Binder variants against a Pseudomonadota chromosome segregation ATPase

The target is a chromosome segregation ATPase from Pseudomonadota, or possibly one domain of it.

Target sequence: MLNENEHERDANLKAHLKALHRHLQETDNVDPELETLLRQLDGDIDRALARHAENELDENTYGLSSRTQELAARFDANHPTFSAGLRQLGNMLSNMGI

Starting binder: SRRRLREGKKKLEEVGRELAKEVKGLENLTFTDDQFVELYFGHIDEDDPEDAIMVVFYAVNYLEQNASEEQKPLLEKFKEAAEEYKEALRAN

Folding the sequences together gives this model.
Amino acid sequence: MLNENEHERDANLKAHLKALHRHLQETDNVDPELETLLRQLDGDIDRALARHAENELDENTYGLSSRTQELAARFDANHPTFSAGLRQLGNMLSNMGI
Amino acid sequence: SRRRLREGKKKLEEVGRELAKEVKGLENLTFTDDQFVELYFGHIDEDDPEDAIMVVFYAVNYLEQNASEEQKPLLEKFKEAAEEYKEALRAN
Repeated sequence: MLNENEHERDANLKAHLKALHRHLQETDNVDPELETLLRQLDGDIDRALARHAENELDENTYGLSSRTQELAARFDANHPTFSAGLRQLGNMLSNMGI
Repeated sequence: SRRRLREGKKKLEEVGRELAKEVKGLENLTFTDDQFVELYFGHIDEDDPEDAIMVVFYAVNYLEQNASEEQKPLLEKFKEAAEEYKEALRAN
């Protein structure tokens, strides 16, 4: 069972991911390569949040914050609000140690 | 009602923008108040009220985790506006 702090952090992360997903759905002209990288990141985050069902290797998908920040930079020029949202996601992941 | 929804959302955006402005000024890198409002509230689907309520709930959680003690009175105004909006969503 997750403790209270982990439940709060997971809920906050899910909320932010939902906001990002909604924003992306209504954003035109996103590079398909970037959409693929976002889907991969989203899947890796889901696996990290589901850590209890997997071995430590799945829970050791560390570097998610760094990957998220690098991806955010690729959105800076054309999608600055989405980029800022990804940077905030990266901060949230960093606070969780992933 | 539609009027209640419109006024509730506007109040949420105004208070949320004010909070995000203060958070940006202290700790955040580049997250503007306009970007916060656009990200969380710009794409709410009010025709799916349970989904919209969940987005509002998570926005409250986000601000609550990031607000300072100095921002607490403004956070309480935001939470009150969120409850009114959630009730309007459920009534619609």

Every structure and effect described here comes from a computed prediction of the interface, and none from measurement.

What does the binder mutation Phe31→Ile do? The starting design has no reliable placement on the target, so this loop residue has no contacts to report. Predicted affinity falls. The variant cannot be placed either, which leaves the cause open.

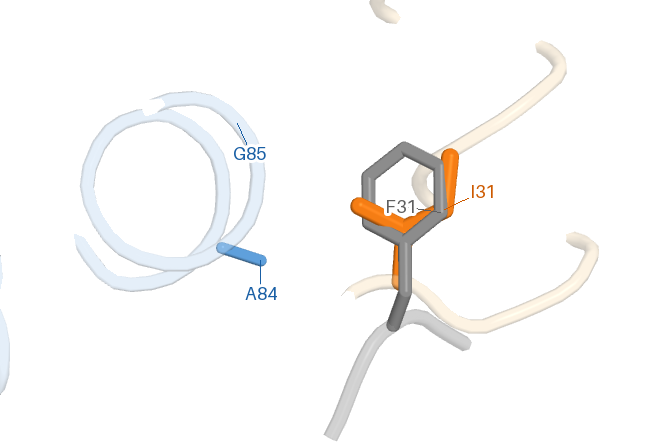
Phe31→Ile near target Ala84 and Gly85, with the old side chain gray, the new one orange and target residues blue. These views use one predicted model apiece and draw its polar contacts as dashes; the text counts only contacts that most of the models share.

How does the starting design respond to Leu39→Gln, in its second helix, where the leucine's partners are likewise unknown? The variant comes out behind in the prediction, again without a trustworthy pose to explain why.

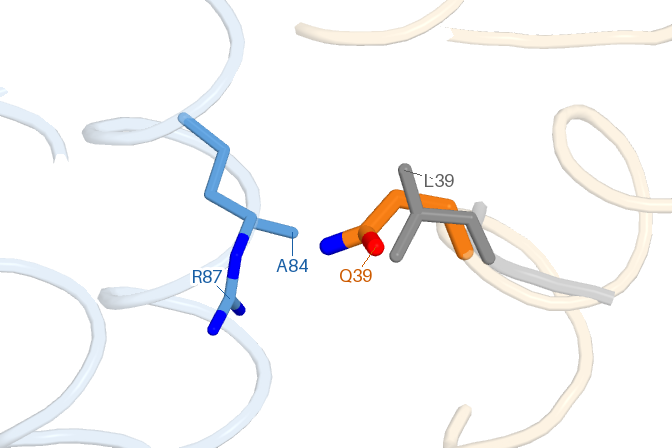
Leu39→Gln near target Ala84 and Arg87, with the old binder laid onto the new pose.

What about Leu29→Phe/Val55→Ile, in a loop and the third helix of the same unplaced binder? Predicted affinity rises sharply, and this variant becomes the running best. Ile55 rests against target Lys18 and Ala19, while Phe29 makes no lasting contact. The extra carbon at position 55 may improve the fit against the target helix, but this pair alone cannot assign the credit.

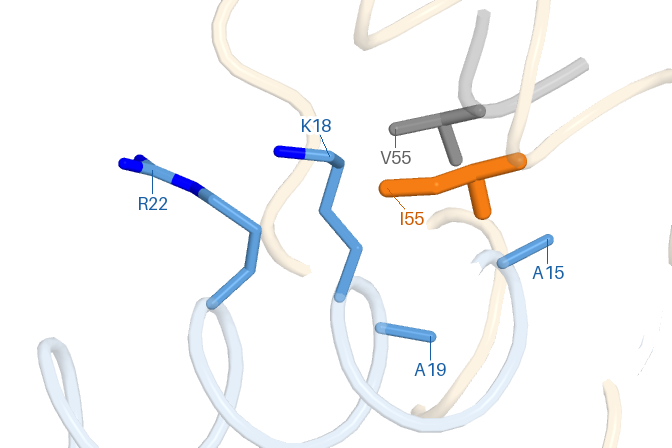
Val55→Ile with target Ala15, Lys18, Ala19 and Arg22.

Binder Glu38 touches target His23 and hydrogen-bonds to Thr81, while binder Met54 lies against target Ala15. What follows from Glu38→Asp/Met54→Gly? The variant lands far behind the running best in the prediction. Asp38 keeps Thr81 but loses His23, and Gly54 hardly reaches Ala15. Target Arg22 gains salt bridges to binder Asp45 and Asp51 but loses a backbone hydrogen bond with binder His43. Reduced packing from either shortened residue could be responsible.

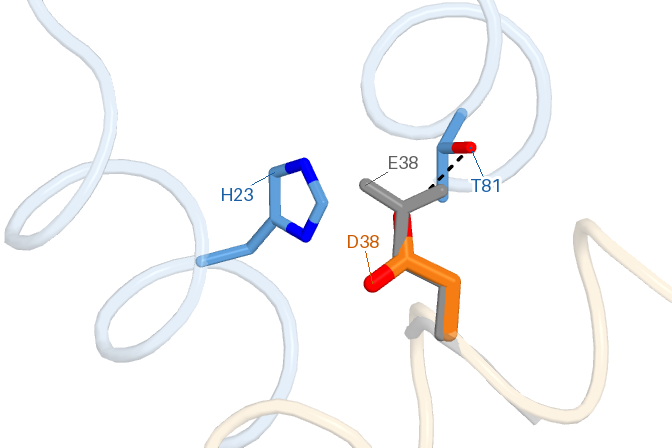
Glu38→Asp with target His23 and Thr81.

What happens with His43→Pro? This loop histidine nestles among target Arg22, His23 and Glu26, making a backbone hydrogen bond with Arg22 and another hydrogen bond with His23. Predicted affinity falls steeply, and the pose becomes uncertain. Proline cannot donate hydrogen bonds and restricts the backbone, either of which may upset this arrangement.

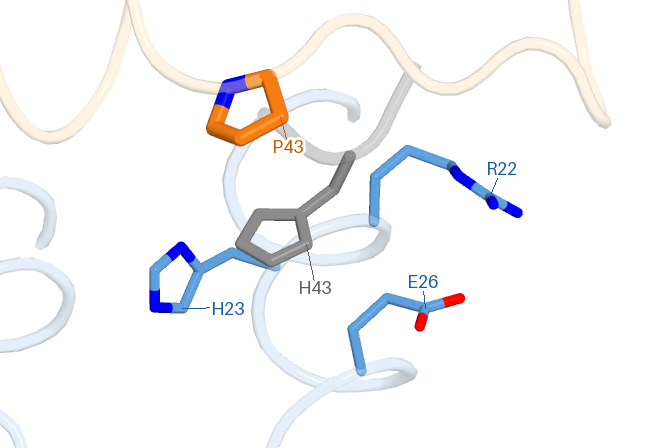
His43→Pro laid onto the earlier pose, with target Arg22, His23 and Glu26.

How does His43→Ser/Asn61→Gln fare, changing that histidine along with a third-helix residue that grazes target Glu8 and Asn12? It comes out far behind in the prediction, with no dependable placement. Serine is probably too small to span the histidine's contacts, although Gln61 may share the blame.

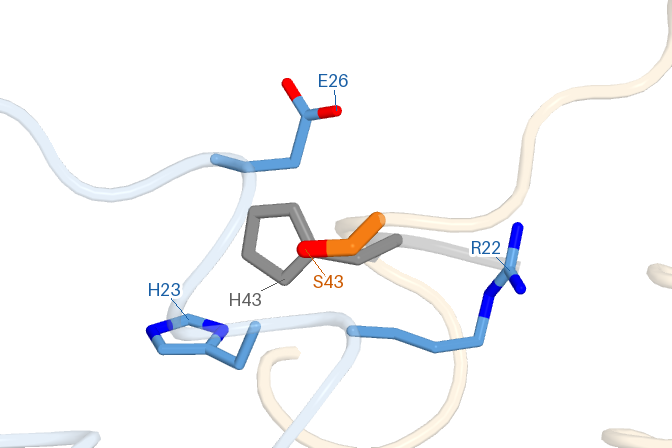
His43→Ser with target Arg22, His23 and Glu26.

Tyr62, in the binder's third helix, leans on target Gln88. What is the effect of Tyr62→Phe? There is a large fall in predicted affinity. Phe62 still meets Gln88, and binder Asp45 gains a salt bridge to target Arg22, so the contacts do not explain the loss.

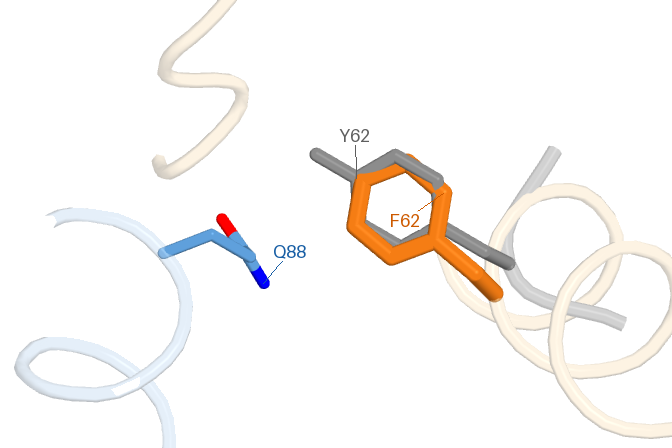
Tyr62→Phe with target Gln88.

And Tyr58→Phe, one helical turn away, where the ring sits against target Asn12, Ala15, His16 and Met92? Predicted affinity falls a long way, and the binder loses its settled pose. Only a hydroxyl is removed, which suggests that this partly polar patch prefers a ring carrying a polar group.

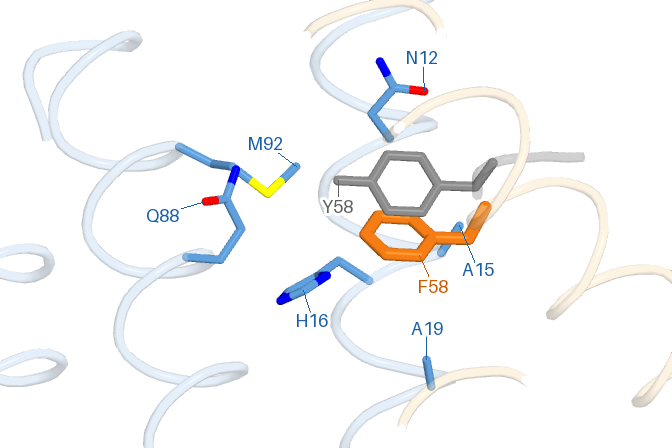
Tyr58→Phe with target Asn12, Ala15, His16 and Met92.

Binder Ile55 contacts target Lys18 and Ala19. What does Ile55→Val do while Phe29 stays in place? The prediction puts it far behind, without a reliable pose. Phe29 is therefore not enough by itself: the earlier gain needs isoleucine, probably because its greater reach fills the space beside Ala19.

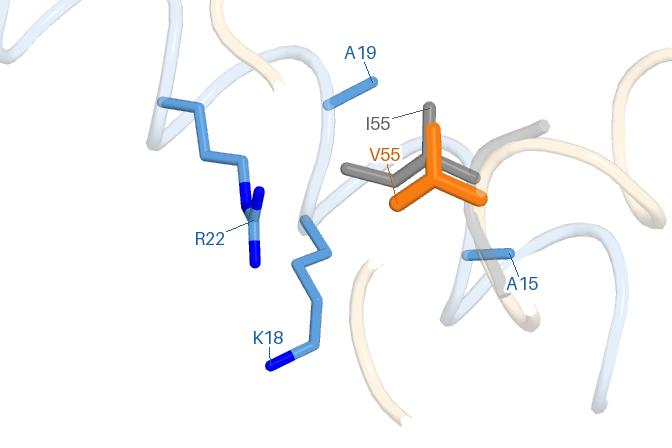
Ile55→Val with target Ala15, Lys18, Ala19 and Arg22.

What comes of Leu39→Ser/Met54→Lys, at residues that touch target His23 and Ala15 respectively? Predicted affinity falls heavily, and no new contacts can be assigned with confidence. Two hydrophobic side chains become polar, and Lys54 may also bring positive charge near target Lys18, but the two effects cannot be separated.

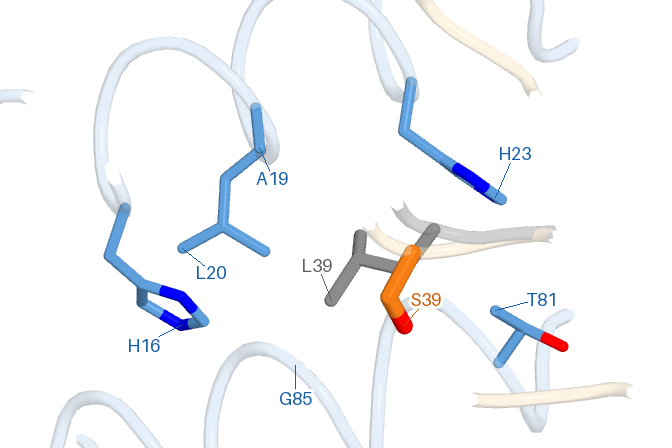
Leu39→Ser laid onto the earlier pose, with target Ala19, Leu20, His23 and Thr81.

Where does His43→Arg/Tyr62→Asp land, replacing the histidine beside target Arg22, His23 and Glu26 and the tyrosine on target Gln88? It finishes far behind in the prediction, its placement uncertain. Arg43 might be repelled by Arg22, or the short, charged Asp62 might cover Gln88 poorly.

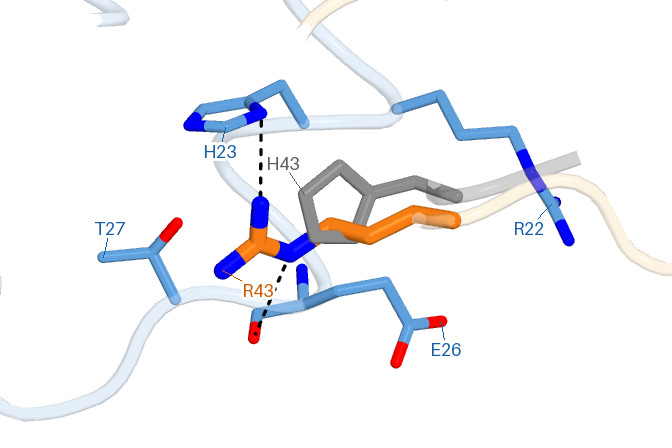
His43→Arg with target Arg22, His23, Glu26 and Thr27.

In the running best, loop residue Asp45 only brushes target Arg22. What does Asp45→Tyr bring? A steep fall in predicted affinity follows, and the pose is no longer dependable. A small acidic residue may suit the arginine's surroundings better than a bulky ring, though so light a contact hardly explains the size of the effect.

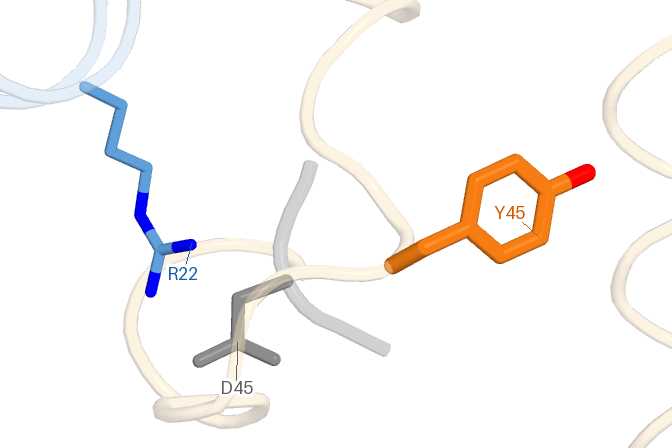
Asp45→Tyr with target Arg22.

How does Tyr58→His do in the tyrosine's place against target Asn12, Ala15, His16 and Met92? It comes out ahead in the prediction and becomes the running best. His58 keeps those neighbors and adds a hydrogen bond to His16. Together with the phenylalanine result, this suggests that the site favors a ring able both to pack and to hydrogen-bond.

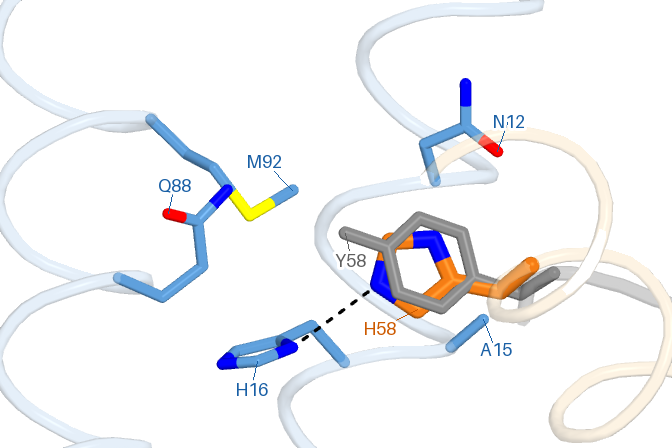
Tyr58→His with target Asn12, Ala15, His16 and Met92.

With His58 carried forward, what does Tyr62→Leu do at the contact with target Gln88? Predicted affinity rises, and the mutation joins the running best. Leu62 still lies against Gln88. Binder Asn28 and Thr30 gain backbone hydrogen bonds to Gln88, and Thr30 also bonds to the backbone of target Ala84. Leucine may let that loop settle closer than either aromatic ring does, although phenylalanine was tested only alongside Tyr58.

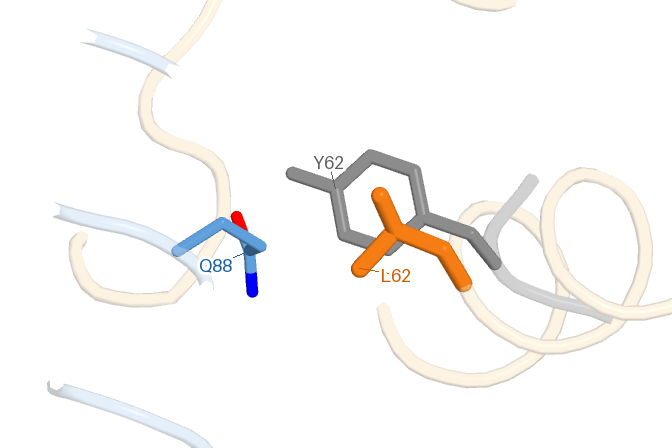
Tyr62→Leu with target Gln88.

Binder Leu39 now sits against target Ala19, Leu20 and His23. What is the result of Leu39→Ala? Predicted affinity holds about level, and the running best keeps leucine. Ala39 only skims target Ala19, His23 and Thr81. Target His23 loses its packing with binder Glu38 and its hydrogen bond with binder His43, which bonds to target Glu26 instead, perhaps compensating.

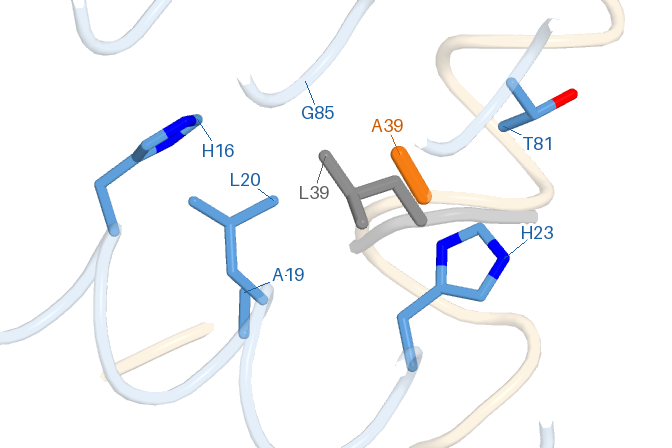
Leu39→Ala with target Ala19, Leu20, His23 and Thr81.

What about Tyr40→Leu, at a second-helix residue that hydrogen-bonds to target His16 and touches both it and Ala19? The prediction is roughly a tie, so Tyr40 stays. Leu40 scarcely meets Ala19. Binder Leu39 loses its contact with Ala19, and binder His58 loses a hydrogen bond to target Asn12. These losses may be offset as binder Thr30 bonds to the backbone of target Gln88 and binder Ile55 reaches target Arg22.

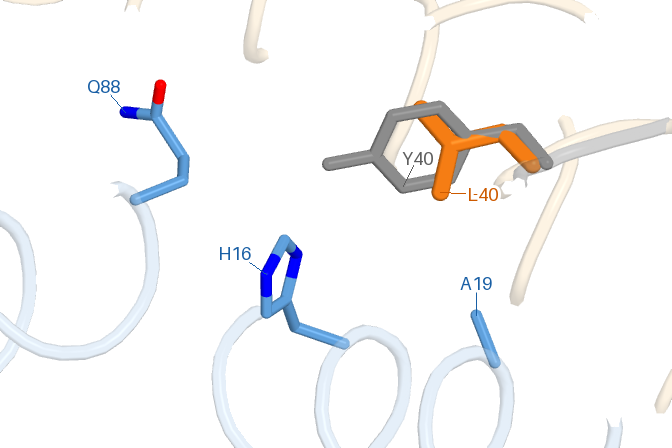
Tyr40→Leu with target His16, Ala19 and Gln88.

How does Leu39→Gln fare in this background, where the leucine contacts target Ala19, Leu20 and His23? Predicted affinity is essentially unchanged, and the running best stands. Gln39 lies against His23 and hydrogen-bonds to it and to the Ala19 backbone. Binder His43 gains a bond to target Glu26, while binder Glu38 loses His23. Polar contacts seem to replace hydrophobic ones here, whereas the same mutation sets the starting design back, so its effect depends on the rest of the binder.

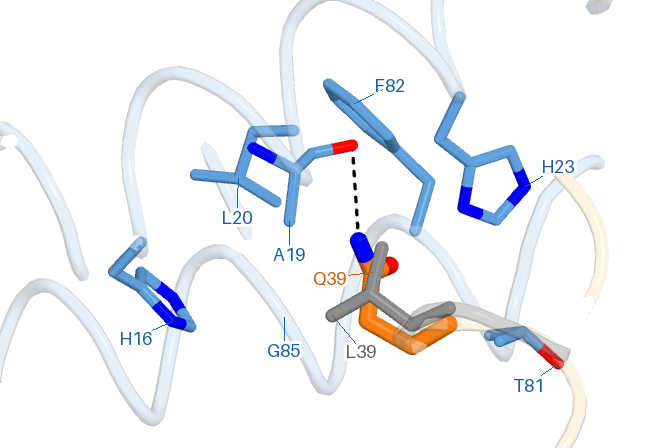
Leu39→Gln with target Ala19, Leu20, His23 and Thr81.

The best design overall carries Leu29→Phe/Val55→Ile/Tyr58→His/Tyr62→Leu. It comes out far ahead of the start in the prediction, with a confidently modelled interface.

Final binder: SRRRLREGKKKLEEVGRELAKEVKGLENFTFTDDQFVELYFGHIDEDDPEDAIMIVFHAVNLLEQNASEEQKPLLEKFKEAAEEYKEALRAN

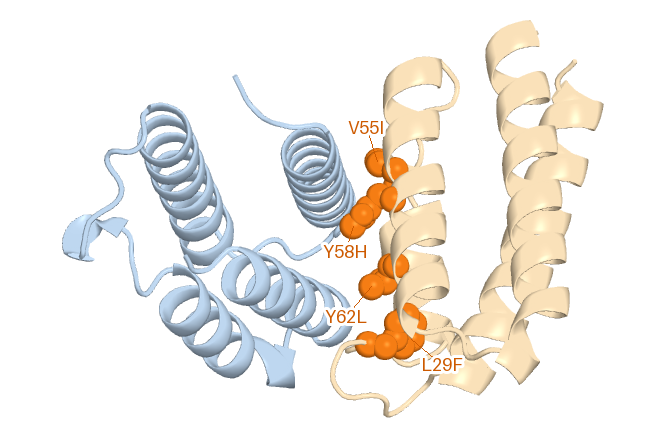
The final complex, with the target pale blue, the binder pale orange and side chains that differ from the start as orange spheres.

Against this target, the predictions favor a third helix with isoleucine at 55 against target Lys18 and Ala19, a polar ring at 58, preferably histidine, beside target Asn12 and His16, and leucine at 62 on target Gln88. They also favor keeping binder His43 among target Arg22, His23 and Glu26, and the small, acidic Asp45, which forms a salt bridge with Arg22 in the final model. Binder Asn28, Thr30 and Phe31 cover the area around target Gln88, and binder Glu38 reaches target His23 and Thr81.

Once that interface is in place, the predictions tolerate alanine or glutamine at binder position 39, or leucine at 40. They disfavor valine at 55, phenylalanine at 58 or 62, proline at 43, tyrosine at 45 and, in the starting design, isoleucine at 31. Keeping Glu38 and Met54 is the cautious choice, though the evidence for each comes only from paired mutations.